Client: The target is a DUF503 domain-containing protein from a Gammaproteobacteria bacterium.

Target sequence: MTGEIDDRLSGDRAALAAGHSGQIVFIAIELLIPMSDSLKAKRRVVKGLKDRIRARLNASVAEIGYLEQWQRALIGVAMIGNDRVYLEQGASALESLSRETAGAELLGFHLEWL

Starting antibody Fv: VH: QVQLQESGPGLVKPSETLSLTCTVSGGPVVARGYAWGWIRQPPGKGLEWIGSIYANDYTFYNPSLKSRVTISVDTSKNQFSLKMNSMTAADTAVYYCARAELVSARGRVRKTIYVFEYWGQGTLVTVSS VL: QSALTQPPSVSGAPGQRVAISCTGSSANILAGFTIHWYQQLPRTAPKLLIYGNSNRASGVPDRFSGSQSGTSASLVITGLQPEDEADYFCQSYQFFTFIFVFGTGTKVTVL

Co-folded model of the target and the binder:
Amino acid sequence: MTGEIDDRLSGDRAALAAGHSGQIVFIAIELLIPMSDSLKAKRRVVKGLKDRIRARLNASVAEIGYLEQWQRALIGVAMIGNDRVYLEQGASALESLSRETAGAELLGFHLEWL
Amino acid sequence: QVQLQESGPGLVKPSETLSLTCTVSGGPVVARGYAWGWIRQPPGKGLEWIGSIYANDYTFYNPSLKSRVTISVDTSKNQFSLKMNSMTAADTAVYYCARAELVSARGRVRKTIYVFEYWGQGTLVTVSS
Amino acid sequence: QSALTQPPSVSGAPGQRVAISCTGSSANILAGFTIHWYQQLPRTAPKLLIYGNSNRASGVPDRFSGSQSGTSASLVITGLQPEDEADYFCQSYQFFTFIFVFGTGTKVTVL
Repeated sequence: MTGEIDDRLSGDRAALAAGHSGQIVFIAIELLIPMSDSLKAKRRVVKGLKDRIRARLNASVAEIGYLEQWQRALIGVAMIGNDRVYLEQGASALESLSRETAGAELLGFHLEWL
Repeated sequence: QVQLQESGPGLVKPSETLSLTCTVSGGPVVARGYAWGWIRQPPGKGLEWIGSIYANDYTFYNPSLKSRVTISVDTSKNQFSLKMNSMTAADTAVYYCARAELVSARGRVRKTIYVFEYWGQGTLVTVSS
Repeated sequence: QSALTQPPSVSGAPGQRVAISCTGSSANILAGFTIHWYQQLPRTAPKLLIYGNSNRASGVPDRFSGSQSGTSASLVITGLQPEDEADYFCQSYQFFTFIFVFGTGTKVTVL
């Protein structure tokens, strides 16, 4: 008994995940902010989108690229769950939010399962 | 249905600047989810992307051409344009304008990406003395 | 800048199967390798055939199919028809740089 428990409790991440259905999706969202004339103006638009994402989805969200550019932003979004269909529905809602964001143009949307 | 038509000179002297215009009909040149590109093809050779313009004023260029190329939009005429400086015989090609559309692609990984779906008929530009 | 290599030509008789490879020089470890395919009939503009590796554009017959594995992609034409005689170009889209790179092109000859 103790030997079996010791293997499962030894801290091996692969053994910990065995037999479970956890899924992680990463989404990269590229935006153009055409009317932005400063980093501050860009960050206002990006913050608005990030706040709407957090309000609608159980997601971790951050600006992850083009941090010093006034008119471009790369937004990273991560979601975790146990149901791929539910996570795909979240991704579709996220794409819609991105397309509808005032002051931004969607340039690309890339979903990857990890 | 959107249509694109290239116009400009067919002959350019070495070292001069090429100016081409693409007239867009059947839709506005300023629209969300579209980008406007220039692609060229030397006679008997392959296609080379020159650059694209998004949201009427934000541009991306082929790095090998970036120093010589400007793409711009004229919303009042519903047109976008290519200017290419310092032309040489190597720049002799058919020049196409095209609209890129942001489309969702299915597969193992979901992507929403730009693809050139609508093309003009092309215009031959010869660089010769 | 990355190059996309295609065979210069392939040929087949009517009704046969031909395949066109498109090979990139750089690996893509997370984002996947995304390829579009264009058909260019003589003295005409390119026409979109396949997008996003395997999605047929509107009006493209089922006999055209695309696939991708690693840094290589393939366009397959089954039931080859005389009107399929054309040049075929693959094209990659580099997500984070917005660089479009065309392949070297393949001439398909129908015997």

Consultant: Nothing here is measured in a lab; the structures are predicted, and each effect is judged by a computed score.

Client: Number each chain sequentially, with H: and L: for the antibody's heavy and light chains and no prefix for the target. What do L:L30I and L:A31G do?

Consultant: They are predicted to be harmless, scoring about level with the start, which remains the running best. Neither CDR-L1 position has a steady contact beforehand. Afterwards, L:I30 grazes F26, A28 and H110, and the L:G31 backbone hydrogen-bonds to H110, with no evident benefit.

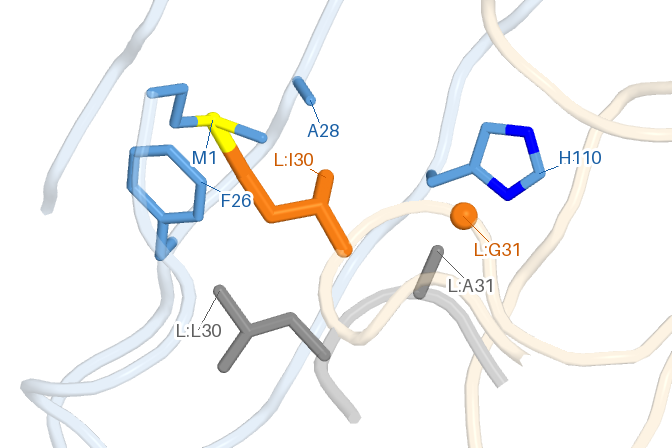
L:L30I and L:A31G near F26, A28 and H110, with old side chains gray, new ones orange and target residues blue. Throughout, dashed lines are the polar contacts of just the one model drawn; only those that persist from model to model count as bonds in the text.

Client: And H:Y114K with L:L30I?

Consultant: That pair scores far below the running best, with no reliable pose. In CDR-H3, H:Y114 lies against L107 and hydrogen-bonds to the L106 backbone, a combination lysine would struggle to reproduce. Since L:L30I is tolerated in the previous trial, the lost tyrosine is the likelier cause.

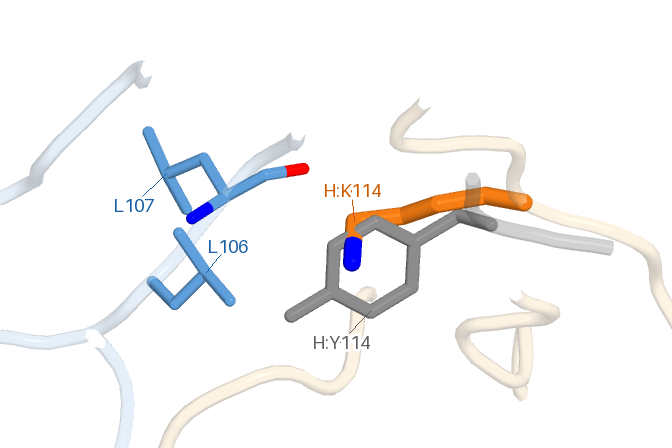
H:Y114K beside L106 and L107, laid onto the earlier pose.

Client: What about H:R32N and H:G33K in CDR-H1?

Consultant: The score is essentially unchanged, so neither is kept. H:R32 forms a salt bridge with E105 and hydrogen-bonds to the backbones of R99 and A104. H:N32 instead rests on L32, while H:K33 only brushes E105, as the glycine does. The pose differs, so the arginine may still matter in the original arrangement.

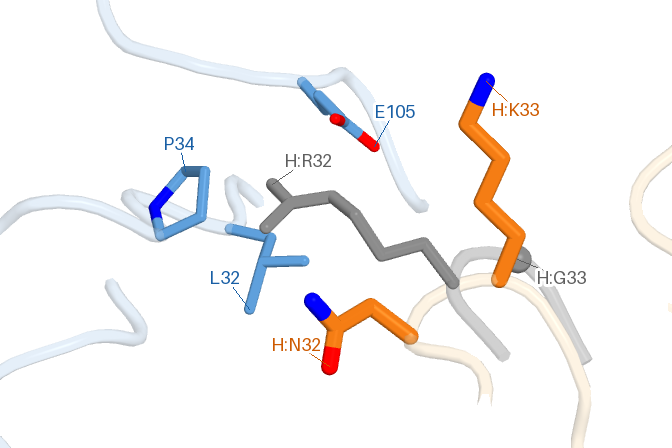
H:R32N and H:G33K with L32, P34 and E105, in the new pose.

Client: How do H:V109M and H:R110V fare?

Consultant: They are predicted to impair binding severely, leaving the pose uncertain. H:V109 only skims the target, but H:R110 pairs its backbone with L111 and reaches the helix, forming a hydrogen bond to S92 and a salt bridge with E95. Valine is probably too short to span strand and helix, though the methionine may contribute.

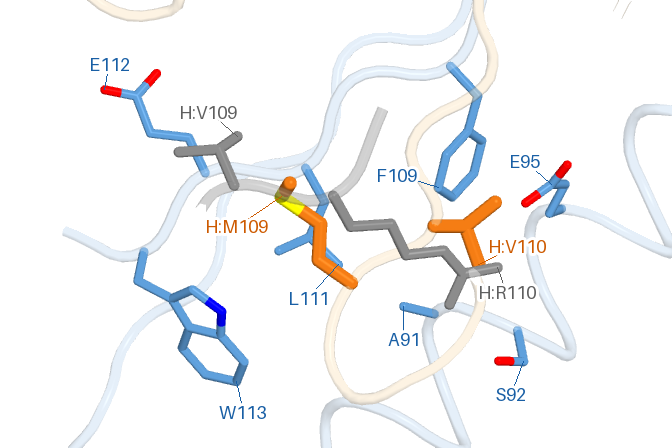
H:R110V and H:V109M near S92, E95 and L111, laid onto the earlier pose.

Client: Take H:D57E and H:Y58G in CDR-H2.

Consultant: This variant is far inferior by the score and has no dependable pose. H:D57 hardly reaches P34, whereas H:Y58 covers L32, Q71 and R72. Removing that broad ring plausibly costs more than lengthening the acid.

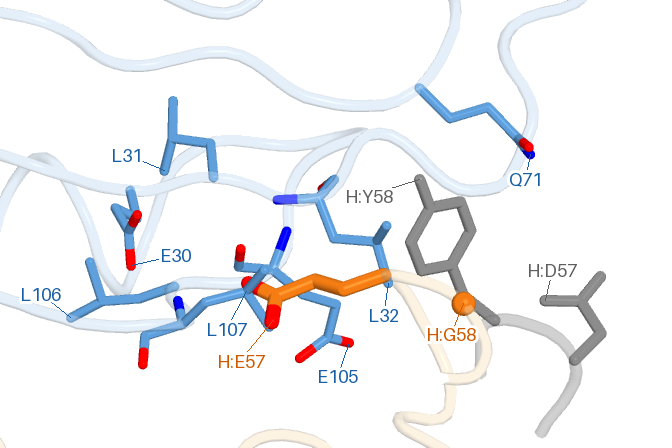
H:Y58G and H:D57E near L32 and Q71, laid onto the earlier pose.

Client: What happens with H:Y34T and H:N56A?

Consultant: They are predicted to improve binding, and both enter the running best. Neither original residue has a steady target contact. H:T34 just grazes E105, and H:A56 still has none. Elsewhere, the H:L102 backbone gains a hydrogen bond to R99. Smaller side chains may let the loops settle differently, but their own contacts don't explain the gain.

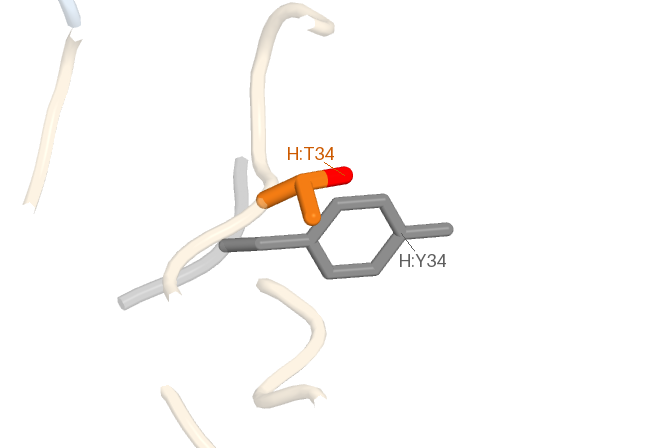
H:Y34T, with no target residue close enough to draw.

Client: On that design, what of H:L102W and H:T112N?

Consultant: The result scores well below the running best and yields no trustworthy pose. In CDR-H3, H:L102 nestles against R99 and L106. H:T112 hydrogen-bonds to E95 and pairs its backbone with F109. Tryptophan may crowd the first site, while asparagine lacks the beta-branching that favors strand geometry.

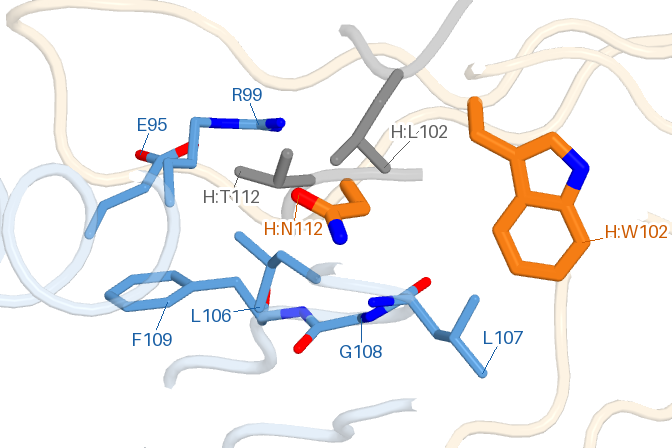
H:T112N and H:L102W among E95, R99, L106 and F109.

Client: And H:L102V with H:T112D?

Consultant: These are predicted to be very harmful too, with the placement unresolved. Valine may fall short of R99 and L106, and aspartate would put a negative charge beside E95, where threonine makes a hydrogen bond. Either could be responsible.

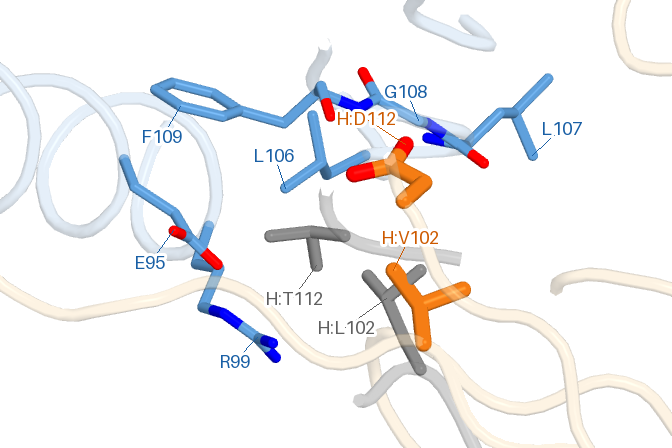
H:T112D and H:L102V near E95, R99 and L106, laid onto the earlier pose.

Client: What about H:L102P and L:F95P?

Consultant: By the score they are greatly inferior, and no convincing pose emerges. The edits remove the leucine that meets R99 and L106 and the CDR-L3 ring lying over G108 and H110. Proline also restricts the backbone and lacks an amide hydrogen, so it could distort either loop.

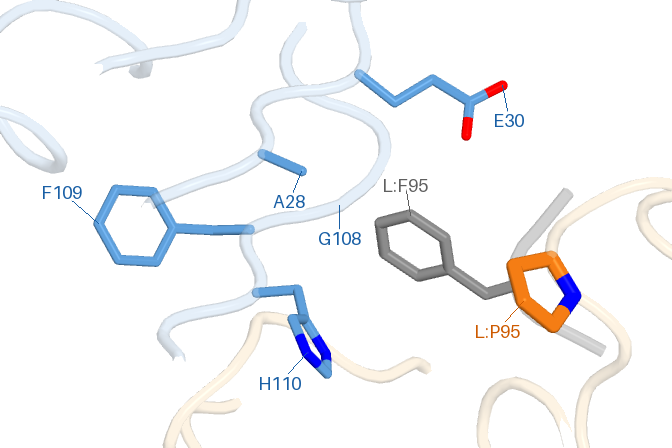
L:F95P near G108 and H110, laid onto the earlier pose.

Client: How about H:R110Y with H:T112V?

Consultant: This pair is superior by the score and joins the running best. H:Y110 gives up the salt bridge but hydrogen-bonds to E95, and its ring fits against A91, S92, F109 and L111. H:V112 loses threonine's hydrogen bond while keeping the packing on E95 and F109 and the backbone pairing with F109. H:V109 now leans on L111 too. I infer that nonpolar coverage between helix and strand matters more than charge, though neither edit is isolated.

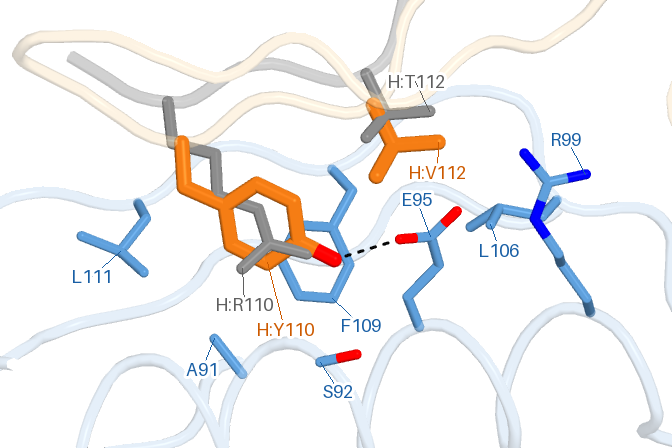
H:R110Y and H:T112V against A91, S92, E95, F109 and L111.

Client: From there, what do H:S104Y and H:V112Y do?

Consultant: They are predicted to impair binding greatly, and the pose becomes unreliable. H:S104 hydrogen-bonds to E95, and H:V112 sits against that same residue and F109. Two large rings probably overfill a space that suits compact side chains.

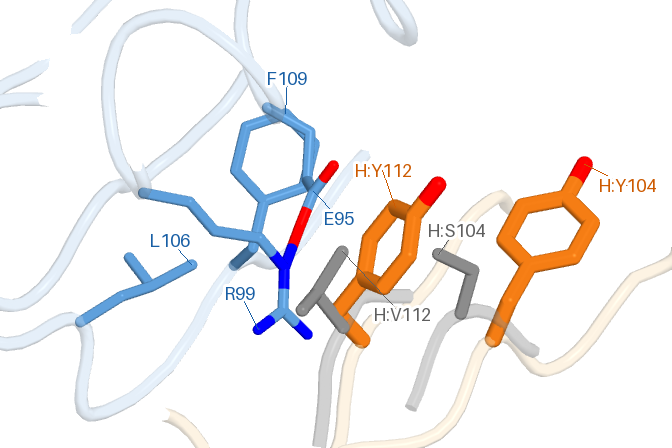
H:V112Y and H:S104Y around E95, R99 and F109.

Client: And H:Y114E with L:F96M?

Consultant: The variant falls far below the running best in score, without a credible pose. Glutamate replaces the ring on L107 with a charge and probably cannot keep the bond to L106. L:F96 bonds to R72 through its backbone, which methionine could retain, so I suspect the tyrosine edit more.

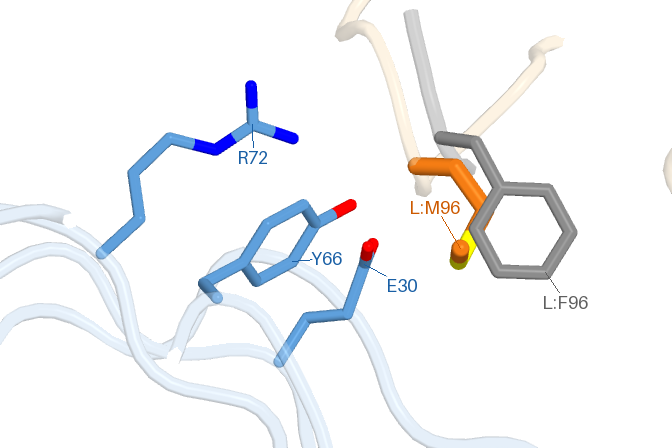
L:F96M near E30, Y66 and R72, laid onto the earlier pose.

Client: What is the effect of H:Y58V and H:S104Y?

Consultant: It is predicted to be strongly harmful, again with no settled pose. Valine offers L32 and Q71 less surface than H:Y58, and tyrosine may crowd E95 where H:S104 bonds. Both positions also change in earlier unfavorable pairs, so the blame stays unassigned.

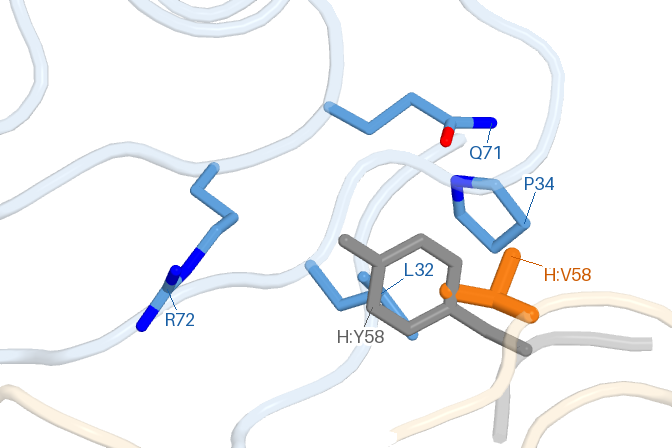
H:Y58V beside L32, P34 and Q71.

Client: Consider H:V112H and L:F98V.

Consultant: That design is markedly inferior by the score, and its pose is undetermined. Histidine is bulkier and more polar than the valine tucked against E95 and F109. L:F98 spans E30, R72 and L107, which valine is probably too small to do.

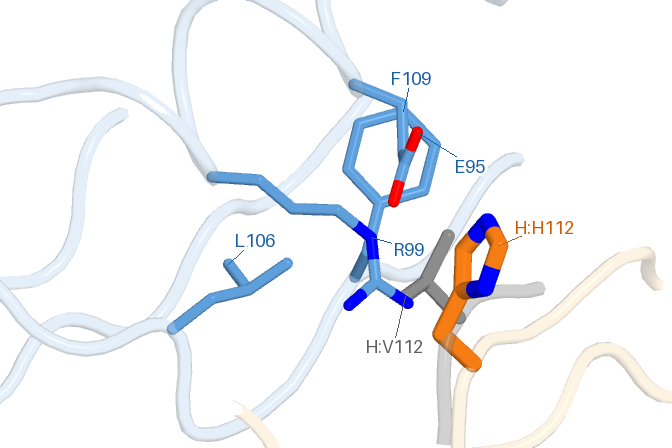
H:V112H near E95, R99 and F109.

Client: What about H:S104T and H:V109S?

Consultant: Together they are predicted to be helpful, and both are carried into the running best. H:T104 keeps serine's hydrogen bond to E95 and adds only a methyl group. H:S109 trades valine's packing on L111 for a hydrogen bond to its backbone. That may secure the loop along the strand, though the gain belongs to the pair.

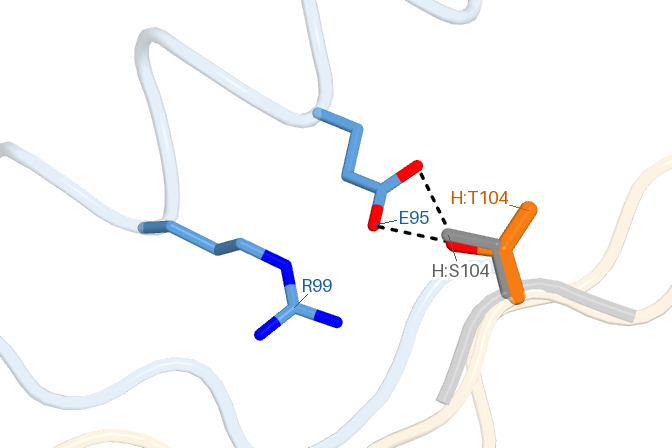
H:S104T beside E95 and R99.

Client: And H:Y114S with L:Y93L?

Consultant: They score below the running best. The two tyrosines hydrogen-bond to adjacent backbone positions, H:Y114 to L106 and L:Y93 to L107, and neither replacement holds a steady contact. L:F95 also leaves G108, while H:Y54 gains contact with L32. Both substitutes seem to lack the long reach of a tyrosine hydroxyl.

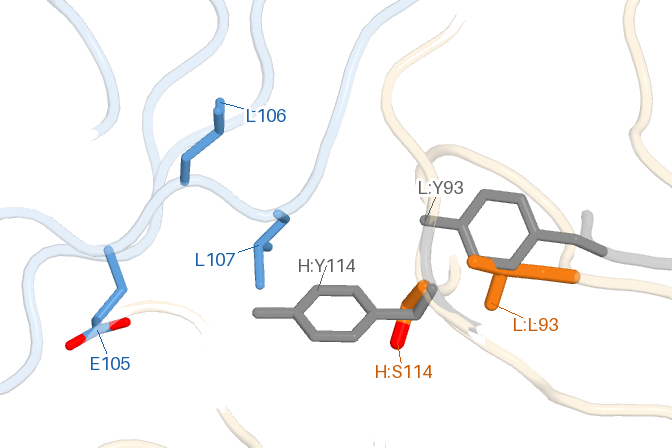
H:Y114S and L:Y93L near L106 and L107.

Client: How do H:R32W and H:F60H turn out?

Consultant: They are predicted to impair binding substantially. H:R32 hydrogen-bonds to the backbones of R99, T101 and A104, whereas tryptophan only rests against A104 and E105. H:H60 loses phenylalanine's contact with R72. Elsewhere, H:L102 stops packing against R99 and H:Y114 loses its bond to L106. A new H:Y58 hydrogen bond to R72 and an L:F95 contact with A28 apparently cannot compensate.

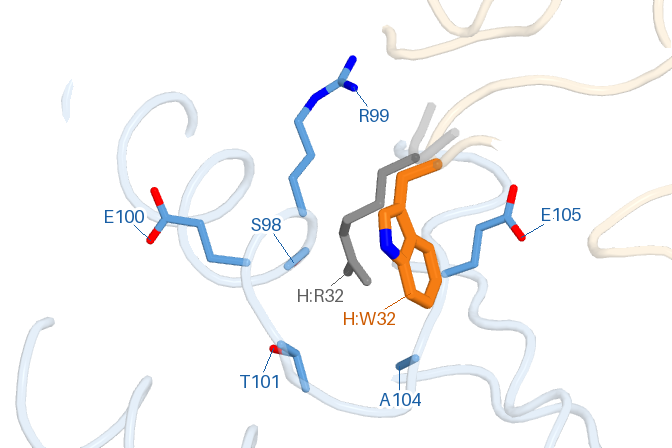
H:R32W near R99, T101, A104 and E105.

Client: Which design is best overall?

Consultant: The one carrying H:Y34T, H:N56A, H:S104T, H:V109S, H:R110Y and H:T112V. It scores far above the start, and its predicted interface is confident.

Final sequence: VH: QVQLQESGPGLVKPSETLSLTCTVSGGPVVARGTAWGWIRQPPGKGLEWIGSIYAADYTFYNPSLKSRVTISVDTSKNQFSLKMNSMTAADTAVYYCARAELVTARGRSYKVIYVFEYWGQGTLVTVSS VL: QSALTQPPSVSGAPGQRVAISCTGSSANILAGFTIHWYQQLPRTAPKLLIYGNSNRASGVPDRFSGSQSGTSASLVITGLQPEDEADYFCQSYQFFTFIFVFGTGTKVTVL

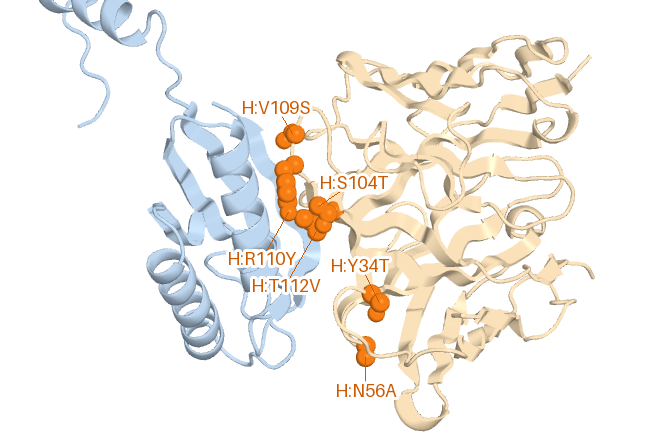
The final complex, target pale blue and binder pale orange, with side chains that differ from the start as orange spheres.

Client: What does this target want from a binder?

Consultant: The predictions favor a CDR-H3 that pairs its backbone with F109 and L111 while reaching across to the helix at E95. That suits an aromatic H:Y110, a compact, beta-branched H:V112, small hydroxyl side chains at H:104 and H:109, and leucine at H:102 against R99 and L106.

They also favor tyrosines at H:114 and L:93 to bond to the L106 and L107 backbone, and rings at H:58, H:60, L:95 and L:98 to cover the surface around E30, L32, R72 and H110. In this pose, H:R32 supplies backbone hydrogen bonds where the helix ends, and smaller residues at H:34 and H:56 score well together.

The changes to avoid appear to be bulk at H:104 or H:112, an acid beside E95, charge at H:114, proline at the loop contacts, and shrinking the aromatic contacts. Because every trial pairs two edits, these single-position preferences remain inferences.